The starting design was an 82-residue minibinder modelled against a bacterial macro domain-containing protein. All structures and binding effects described here were predicted by computation, not measured.

Target sequence: MIALSEGSLLVAPVEALVNAVNTEGVMGKGIALQFKQAFPQMFKDYQAACRIGSIQLGEVHVFDLGGLAGGPRWIINFPTKGYWKSKSKLESIQQGLDDLVRKVDELNIKSIAIPPLGCGLGGL

Starting binder sequence: MATMTIYIEFEDGKLKIRLSPESDDGKVDAVAVFSGKLLERVEKIQRRFERVNETPSAEESLLLVIYLLVQRIERRRRRRAQ

Folding the sequences together gives this model.
Amino acid sequence: MIALSEGSLLVAPVEALVNAVNTEGVMGKGIALQFKQAFPQMFKDYQAACRIGSIQLGEVHVFDLGGLAGGPRWIINFPTKGYWKSKSKLESIQQGLDDLVRKVDELNIKSIAIPPLGCGLGGL
Amino acid sequence: MATMTIYIEFEDGKLKIRLSPESDDGKVDAVAVFSGKLLERVEKIQRRFERVNETPSAEESLLLVIYLLVQRIERRRRRRAQ
């Protein structure tokens, strides 16, 4: 049995953590809220990006934590909800994964932790 | 509410996945995982996700995402190896 608790993603022994976000500049509940509380500078950067329209479905937002010892270096904010023009949810996930793979390659990321994407907050 | 996390690692030129933070013994070759019956299941999940206005379960979403990610990474690896 796999038992996952709150915060287990945040302490994963990996180089990159994936966070499921919206395009509206809010990390208000669930895992996204935990990311905001743990990484306030990342949230500020994400929020600023949302304000200028840089956070869009189908593209990931990358924040560099600076590579301090013992922790991940990258937070990758993966939009799964937001303003869009006729994109399906699956299409948005597929395009986001294309961008994620590109970033993994560009940044030479060797390990990554991914939460469920596409389930959303209402997926219960 | 349980949240599942997928750990994807590159080890000795191979893509490895595990669903538990606890043990290296739980790592499997990502390409080998998606063959036979599991591939059929993932393809059914994908078609369902495309056709109906239902939200997949967390397990279904993770499985589909892993599959799509593995395909994309292996495609890029093959291109670089040539």

The binder's first strand paired with the target's backbone at Lys110, Ile112 and Ile114. Its first helix rested against target Lys89 and Leu90. Its second ran from target Pro116 across Leu97 and Val101, with binder arginines forming salt bridges to target Asp98 and Asp105.

## Round 1: I6L, I8V, F49M

Compared with the starting design, the I6L, I8V, F49M variant ranked far higher for predicted binding and was carried forward. Binder Leu6 and Val8 kept their backbone hydrogen bonds and added packing against target Ile114 and Ile112, respectively. Flexible Met49 covered target Lys89 and Leu90, as the phenylalanine had. The pose shifted, bringing binder Asn53 to target Ser88 and Lys89, and binder Ser61 to target Pro116. A closer fit may explain the gain, but no single edit could be credited.

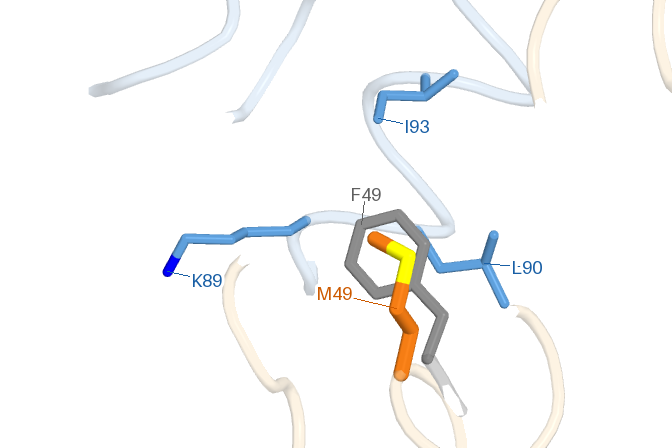
F49M beside target Lys89, Leu90 and Ile93, with the old side chain gray, the new one orange and target residues blue. Dashes in these pictures mark polar contacts in a single prediction; the text follows the consensus of the predictions, so the two can differ.

## Round 2: F10I, L62F

With F10I and L62F, the complex was predicted to form far less readily. Binder Phe10 had packed against target Val104 and Ile112, whereas isoleucine kept only the backbone hydrogen bond to target Lys110. Binder Phe62 reached beyond target Pro116 to Leu4 and Pro115, so either its bulk was unhelpful or it could not offset the lost packing.

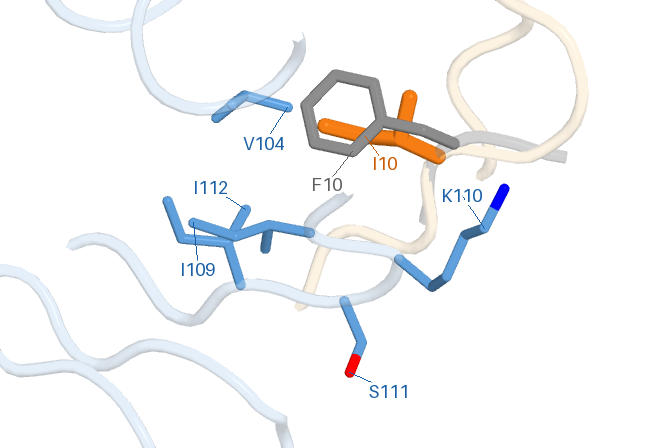
F10I near target Val104, Lys110 and Ile112.

## Round 3: M1Q, V65I

In the presence of M1Q and V65I, modelled binding appeared enhanced, and both edits were kept. Binder position 1 made no stable contact either way. Binder Ile65 met the same target residues as valine, Leu97, Ile114 and Leu117, and its extra carbon may have filled that hydrophobic patch better.

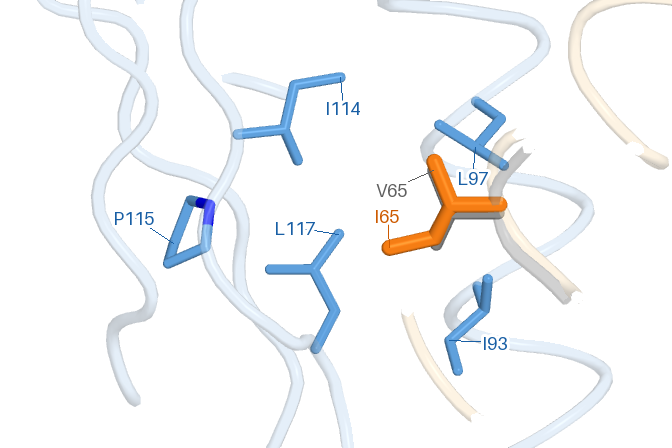
V65I among target Leu97, Ile114 and Leu117.

## Round 4: F10K, E54D, R72K

Here F10K, E54D and R72K were examined, and predicted binding was greatly diminished. Binder Lys72 preserved the salt bridge to target Asp98, and Asp54, like the glutamate, only grazed target Lys89. The likelier cost was binder Lys10, a charged replacement that lost the ring's hydrophobic packing.

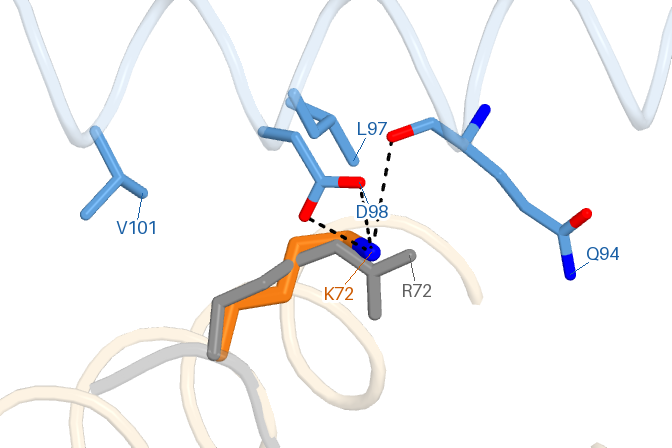
R72K beside target Gln94, Leu97 and Asp98.

## Round 5: F10I, R72N

It seemed that F10I with R72N left predicted affinity far lower. Binder position 10 again lost its packing. Short, neutral Asn72 touched target Val101 but left Leu97, and offered target Asp98 a hydrogen bond in place of a salt bridge. Either edit could have contributed.

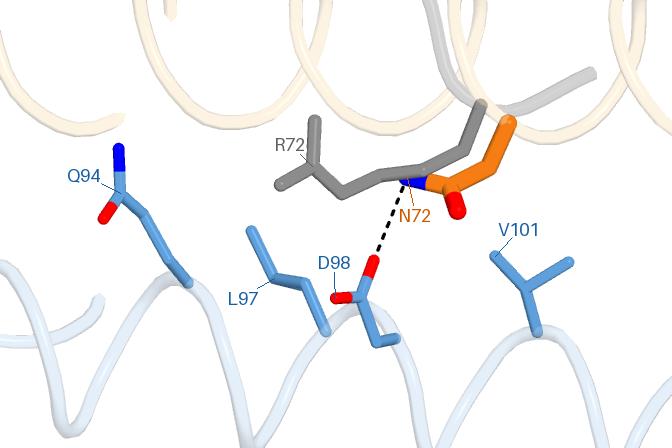
R72N beside target Leu97, Asp98 and Val101.

## Round 6: A2S, T5A

Against the best design so far, the A2S, T5A variant ranked higher for predicted binding and replaced it. Binder Ser2 only brushed target Ser5, Glu6 and Gly7. Binder Ala5 gave up the threonine's packing on target Ala113 for glancing contacts, and binder Leu6 stopped packing on target Ile114. These contacts did not explain the gain.

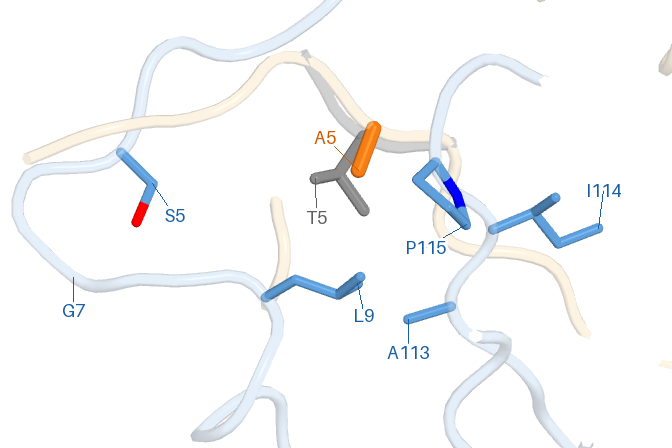
T5A near target Leu9, Ala113 and Ile114.

## Round 7: I65V, L68H, R80S

With I65V, L68H and R80S, the modelled complex formed far less readily. Binder Val65 reversed an earlier edit, and His68 set a polar ring against target Gln94 and Leu97. Binder Leu69 and Arg72 both slipped off that leucine, suggesting a poorer hydrophobic fit. Binder Ser80 lost only a faint contact with target Asp105.

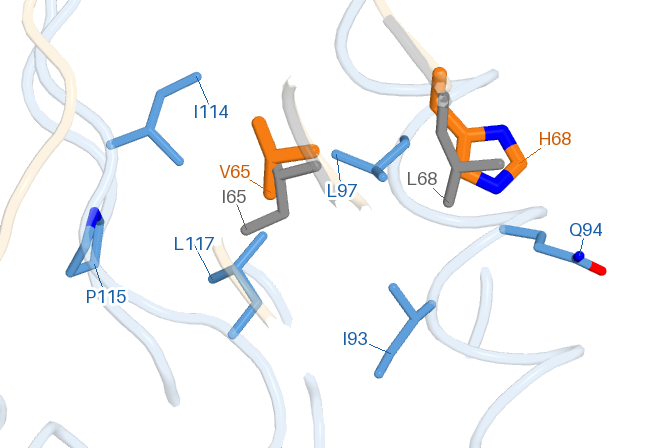
I65V and L68H near target Gln94, Leu97 and Ile114.

## Round 8: F10I, E50R

In the presence of F10I and E50R, predicted binding appeared much weaker. Binder position 50 still packed on target Leu90 despite its reversed charge. The only contacts lost were those of binder Phe10 with target Val104 and Ile112, pointing to the missing ring without excluding a charge effect.

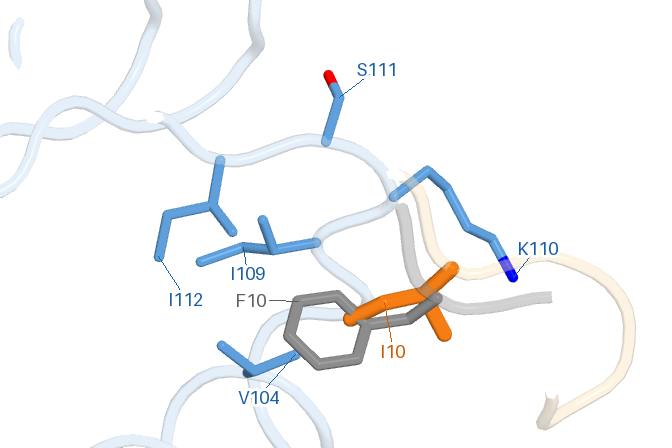
F10I beside target Val104 and Ile112.

## Round 9: Q1R, L69V

Q1R and L69V were examined next, and computed binding fell sharply. Binder position 1 exchanged faint contacts with target Gly7 and Ser8 for one with Gln34. Binder Leu69 had packed on target Leu97, which the shorter valine scarcely reached, plausibly leaving a gap.

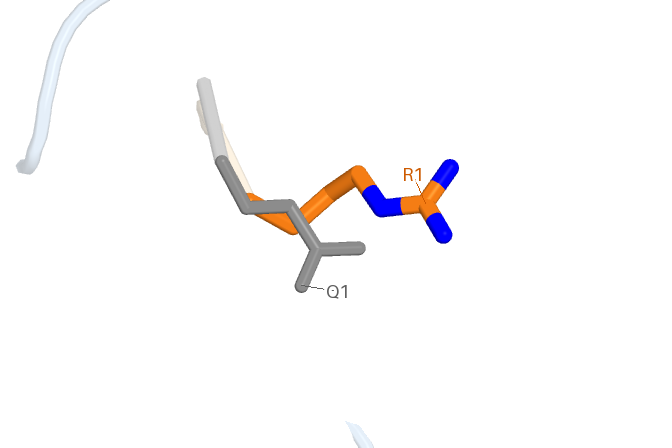
Q1R, with no target residue close enough to be drawn.

## Round 10: M4D, I73L, R76L

Together, M4D, I73L and R76L seemed to leave predicted affinity far lower. Binder Asp4 lost the methionine's packing on target Ile2, while Leu73 stayed on target Val101. Uncharged binder Leu76 lost both Val101 and the salt bridge to target Asp105. Hydrophobic and electrostatic losses may thus have combined.

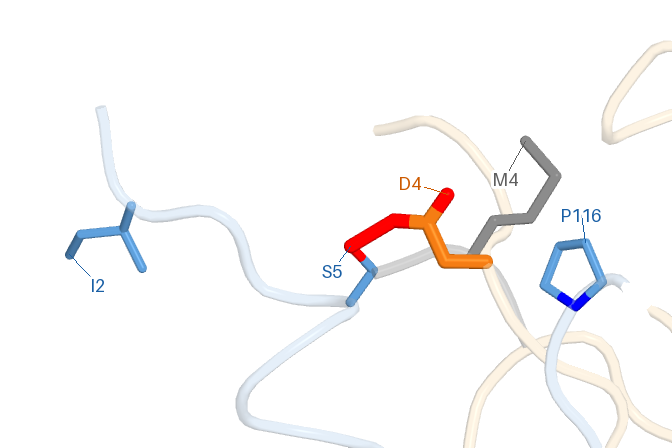
M4D near target Ile2, Ser5 and Pro116.

## Round 11: F10I, T55I

The F10I, T55I variant ranked far below the best design so far for predicted binding. Besides the familiar loss at position 10, binder Ile55 kept target Cys119 but lost Lys89, whose backbone hydrogen bond with binder Asn53 also disappeared. Both strand and loop may have suffered.

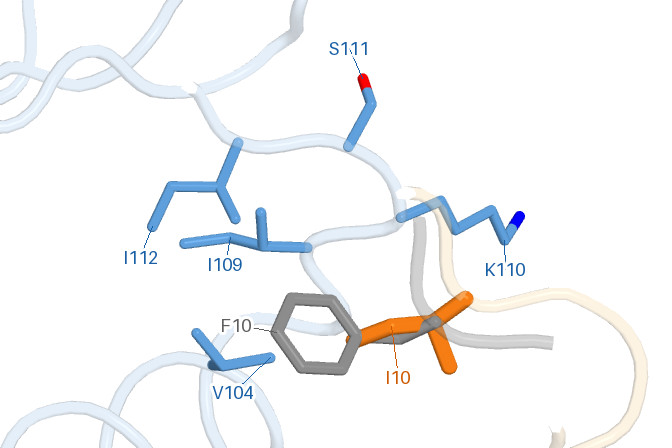
F10I near target Val104, Ile109 and Ile112.

## Round 12: F10I, Q46M

With F10I and Q46M, the complex was expected to form far less readily. Binder Met46 packed on target Leu90 as glutamine had, while Ile10 again missed target Val104 and Ile112. Although never edited alone, position 10 appeared to need the aromatic ring's reach.

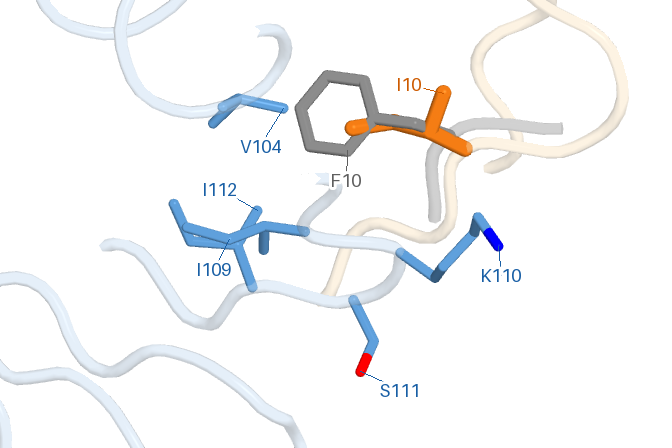
F10I beside target Val104, Ser111 and Ile112.

## Round 13: G26T, Q46M, R48L

In the presence of G26T, Q46M and R48L, modelled binding appeared greatly diminished. Binder positions 26 and 48 had no lasting target contact before or after, and Met46 retained target Leu90. Elsewhere, binder Arg18 and Asn53 lost hydrogen bonds and Leu69 lost its packing, so the effect may have been indirect.

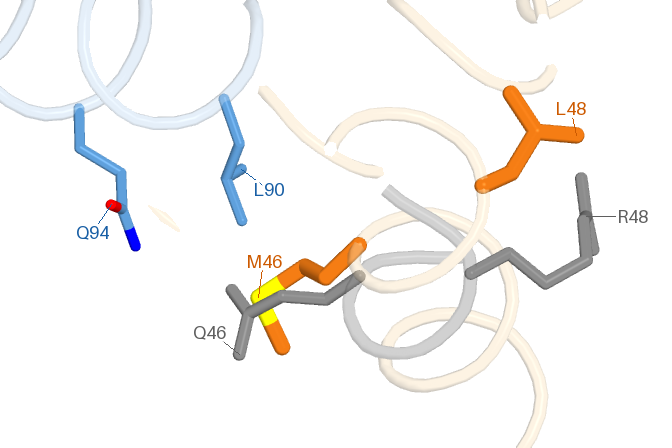
Q46M and R48L, with target Leu90 and Gln94.

## Round 14: M4D, E11D, Q46M

Here M4D, E11D and Q46M were combined, and predicted binding was diminished. Binder Asp4 again lost target Ile2, Asp11 stayed clear of the target, and Met46 remained on target Leu90. This milder decline suggested that neither M4D nor Q46M alone explained the earlier large falls.

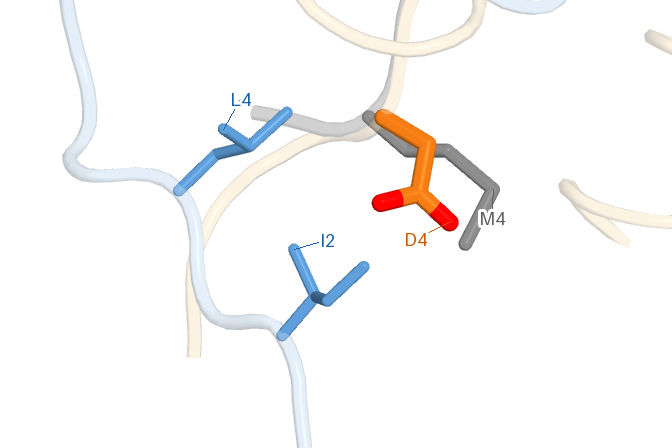
M4D near target Ile2 and Leu4.

## Round 15: S20D, L64M

It seemed that S20D and L64M left computed affinity much lower. Binder position 20 made no stable contact either way, while Met64 turned a faint touch on target Leu90 into packing on Leu90 and Ile93. The added contacts did not account for the decline.

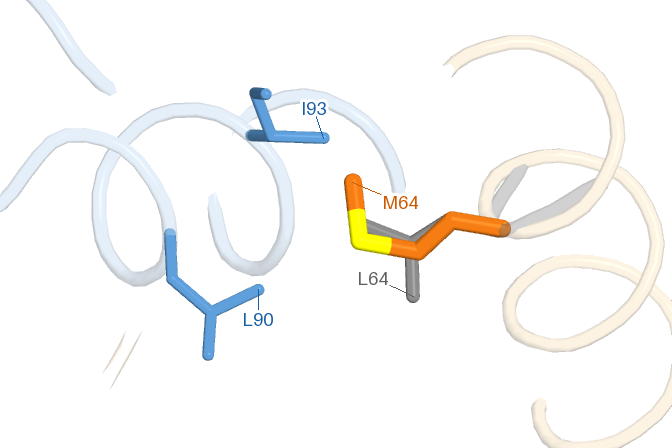
L64M beside target Leu90 and Ile93.

## Round 16: L15I, P56E, L69I

The L15I, P56E, L69I variant ranked far lower for predicted binding. Binder position 15 stayed off the interface, and Ile69 retained target Leu97. Binder Glu56 lost the proline's packing on target Gly118, possibly loosening the loop, and binder Arg76 approached the like charge of target Arg102.

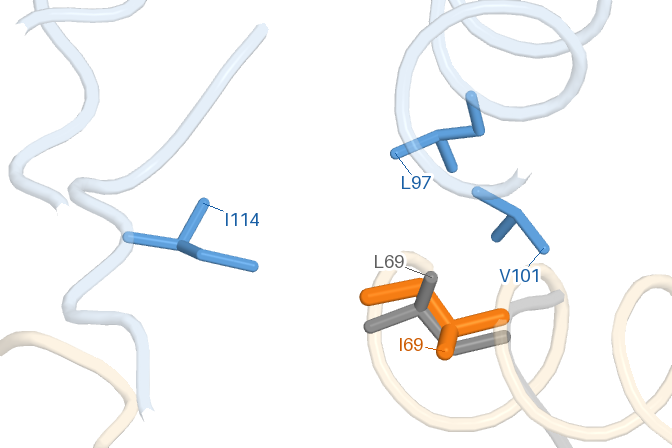
L69I near target Leu97, Val101 and Ile114.

## Round 17: M4F, P56V

With M4F and P56V, the predicted complex formed far less readily. Binder Phe4 lost the packing on target Ile2. Binder Val56 left target Gly118 to pack on Cys119 and hydrogen-bond to its backbone, while binder Asn53 and Thr55 each lost a contact. Proline's rigidity may have held this loop in a better arrangement.

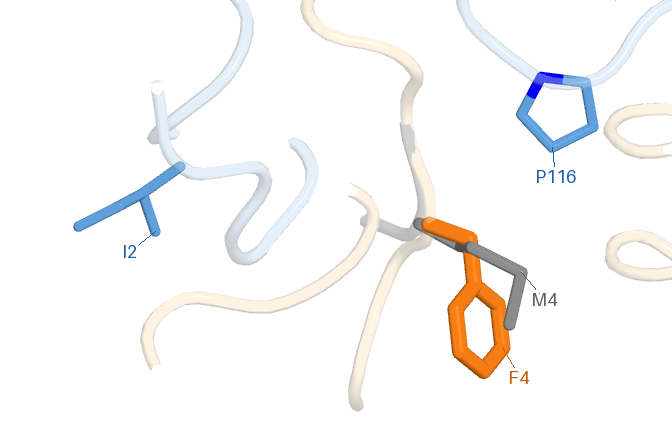
M4F near target Ile2 and Pro116.

## Round 18: Y7K, R80K

In the presence of Y7K and R80K, predicted binding appeared far weaker. Binder Tyr7 had covered target Ala12 and Ala113, small nonpolar residues suited to a flat ring. Lysine lost both, probably the main cost, since binder Lys80 surrendered only a marginal contact with target Asp105.

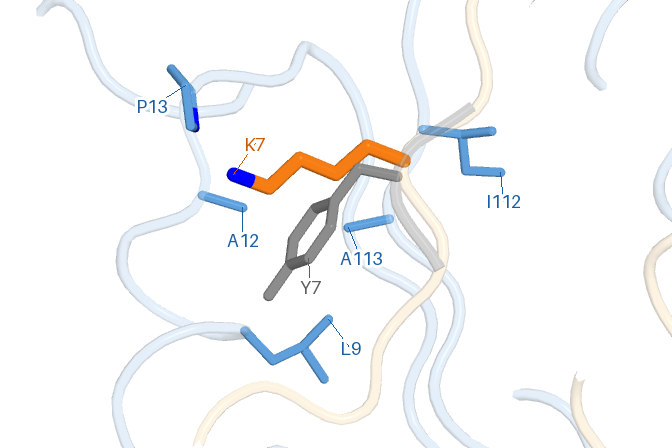
Y7K near target Ala12, Pro13 and Ala113.

## Round 19: E22Q, R80S

Here E22Q and R80S were examined; predicted binding was essentially unaffected, and neither was kept. Binder Gln22 grazed target Pro13 as glutamate had, and Ser80 lost the faint contact with target Asp105. This tolerance suggested that the fall in round 7 arose at binder position 65, 68 or both.

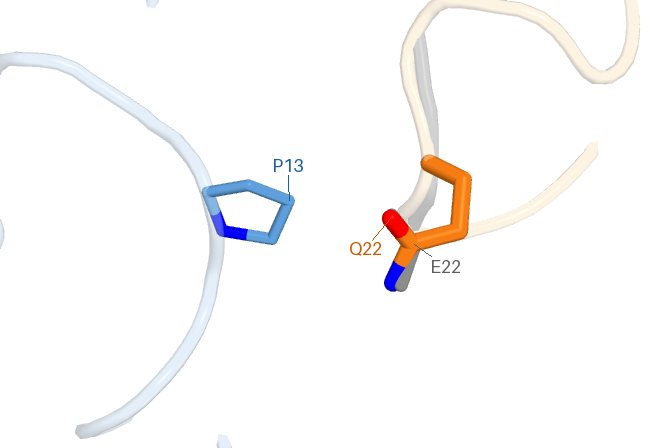
E22Q beside target Pro13.

## What the predictions favor

The best design came from round 6 and carried M1Q, A2S, T5A, I6L, I8V, F49M and V65I. Its modelled interface was confident, and its predicted binding far exceeded that of the start.

Final binder sequence: QSTMALYVEFEDGKLKIRLSPESDDGKVDAVAVFSGKLLERVEKIQRRMERVNETPSAEESLLLIIYLLVQRIERRRRRRAQ

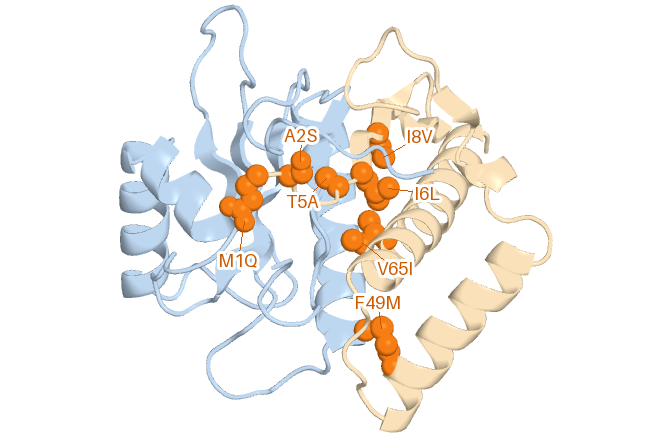
The final complex, with the target pale blue, the binder pale orange and side chains differing from the start as orange spheres.

Although edits were never tested singly, the predictions favor a binder strand paired with target Lys110, Ile112 and Ile114, with aliphatic side chains at positions 6 and 8. They favor aromatic rings at binder position 7, over target Ala12 and Ala113, and position 10, against target Val104 and Ile112. On the binder's second helix, they favor hydrophobic Ile65, Leu68 and Leu69 around target Leu97, and long, positive side chains at 72 and 76 for target Asp98 and Asp105. Binder Met4, Met49, Asn53 and Pro56 support the edges, while positions 22 and 80 appear tolerant.

The predictions argue against replacing either ring, shortening or making polar the side chains around target Leu97, removing the salt bridges, or disturbing the binder's proline loop. Extra contacts alone did not reliably improve predicted binding.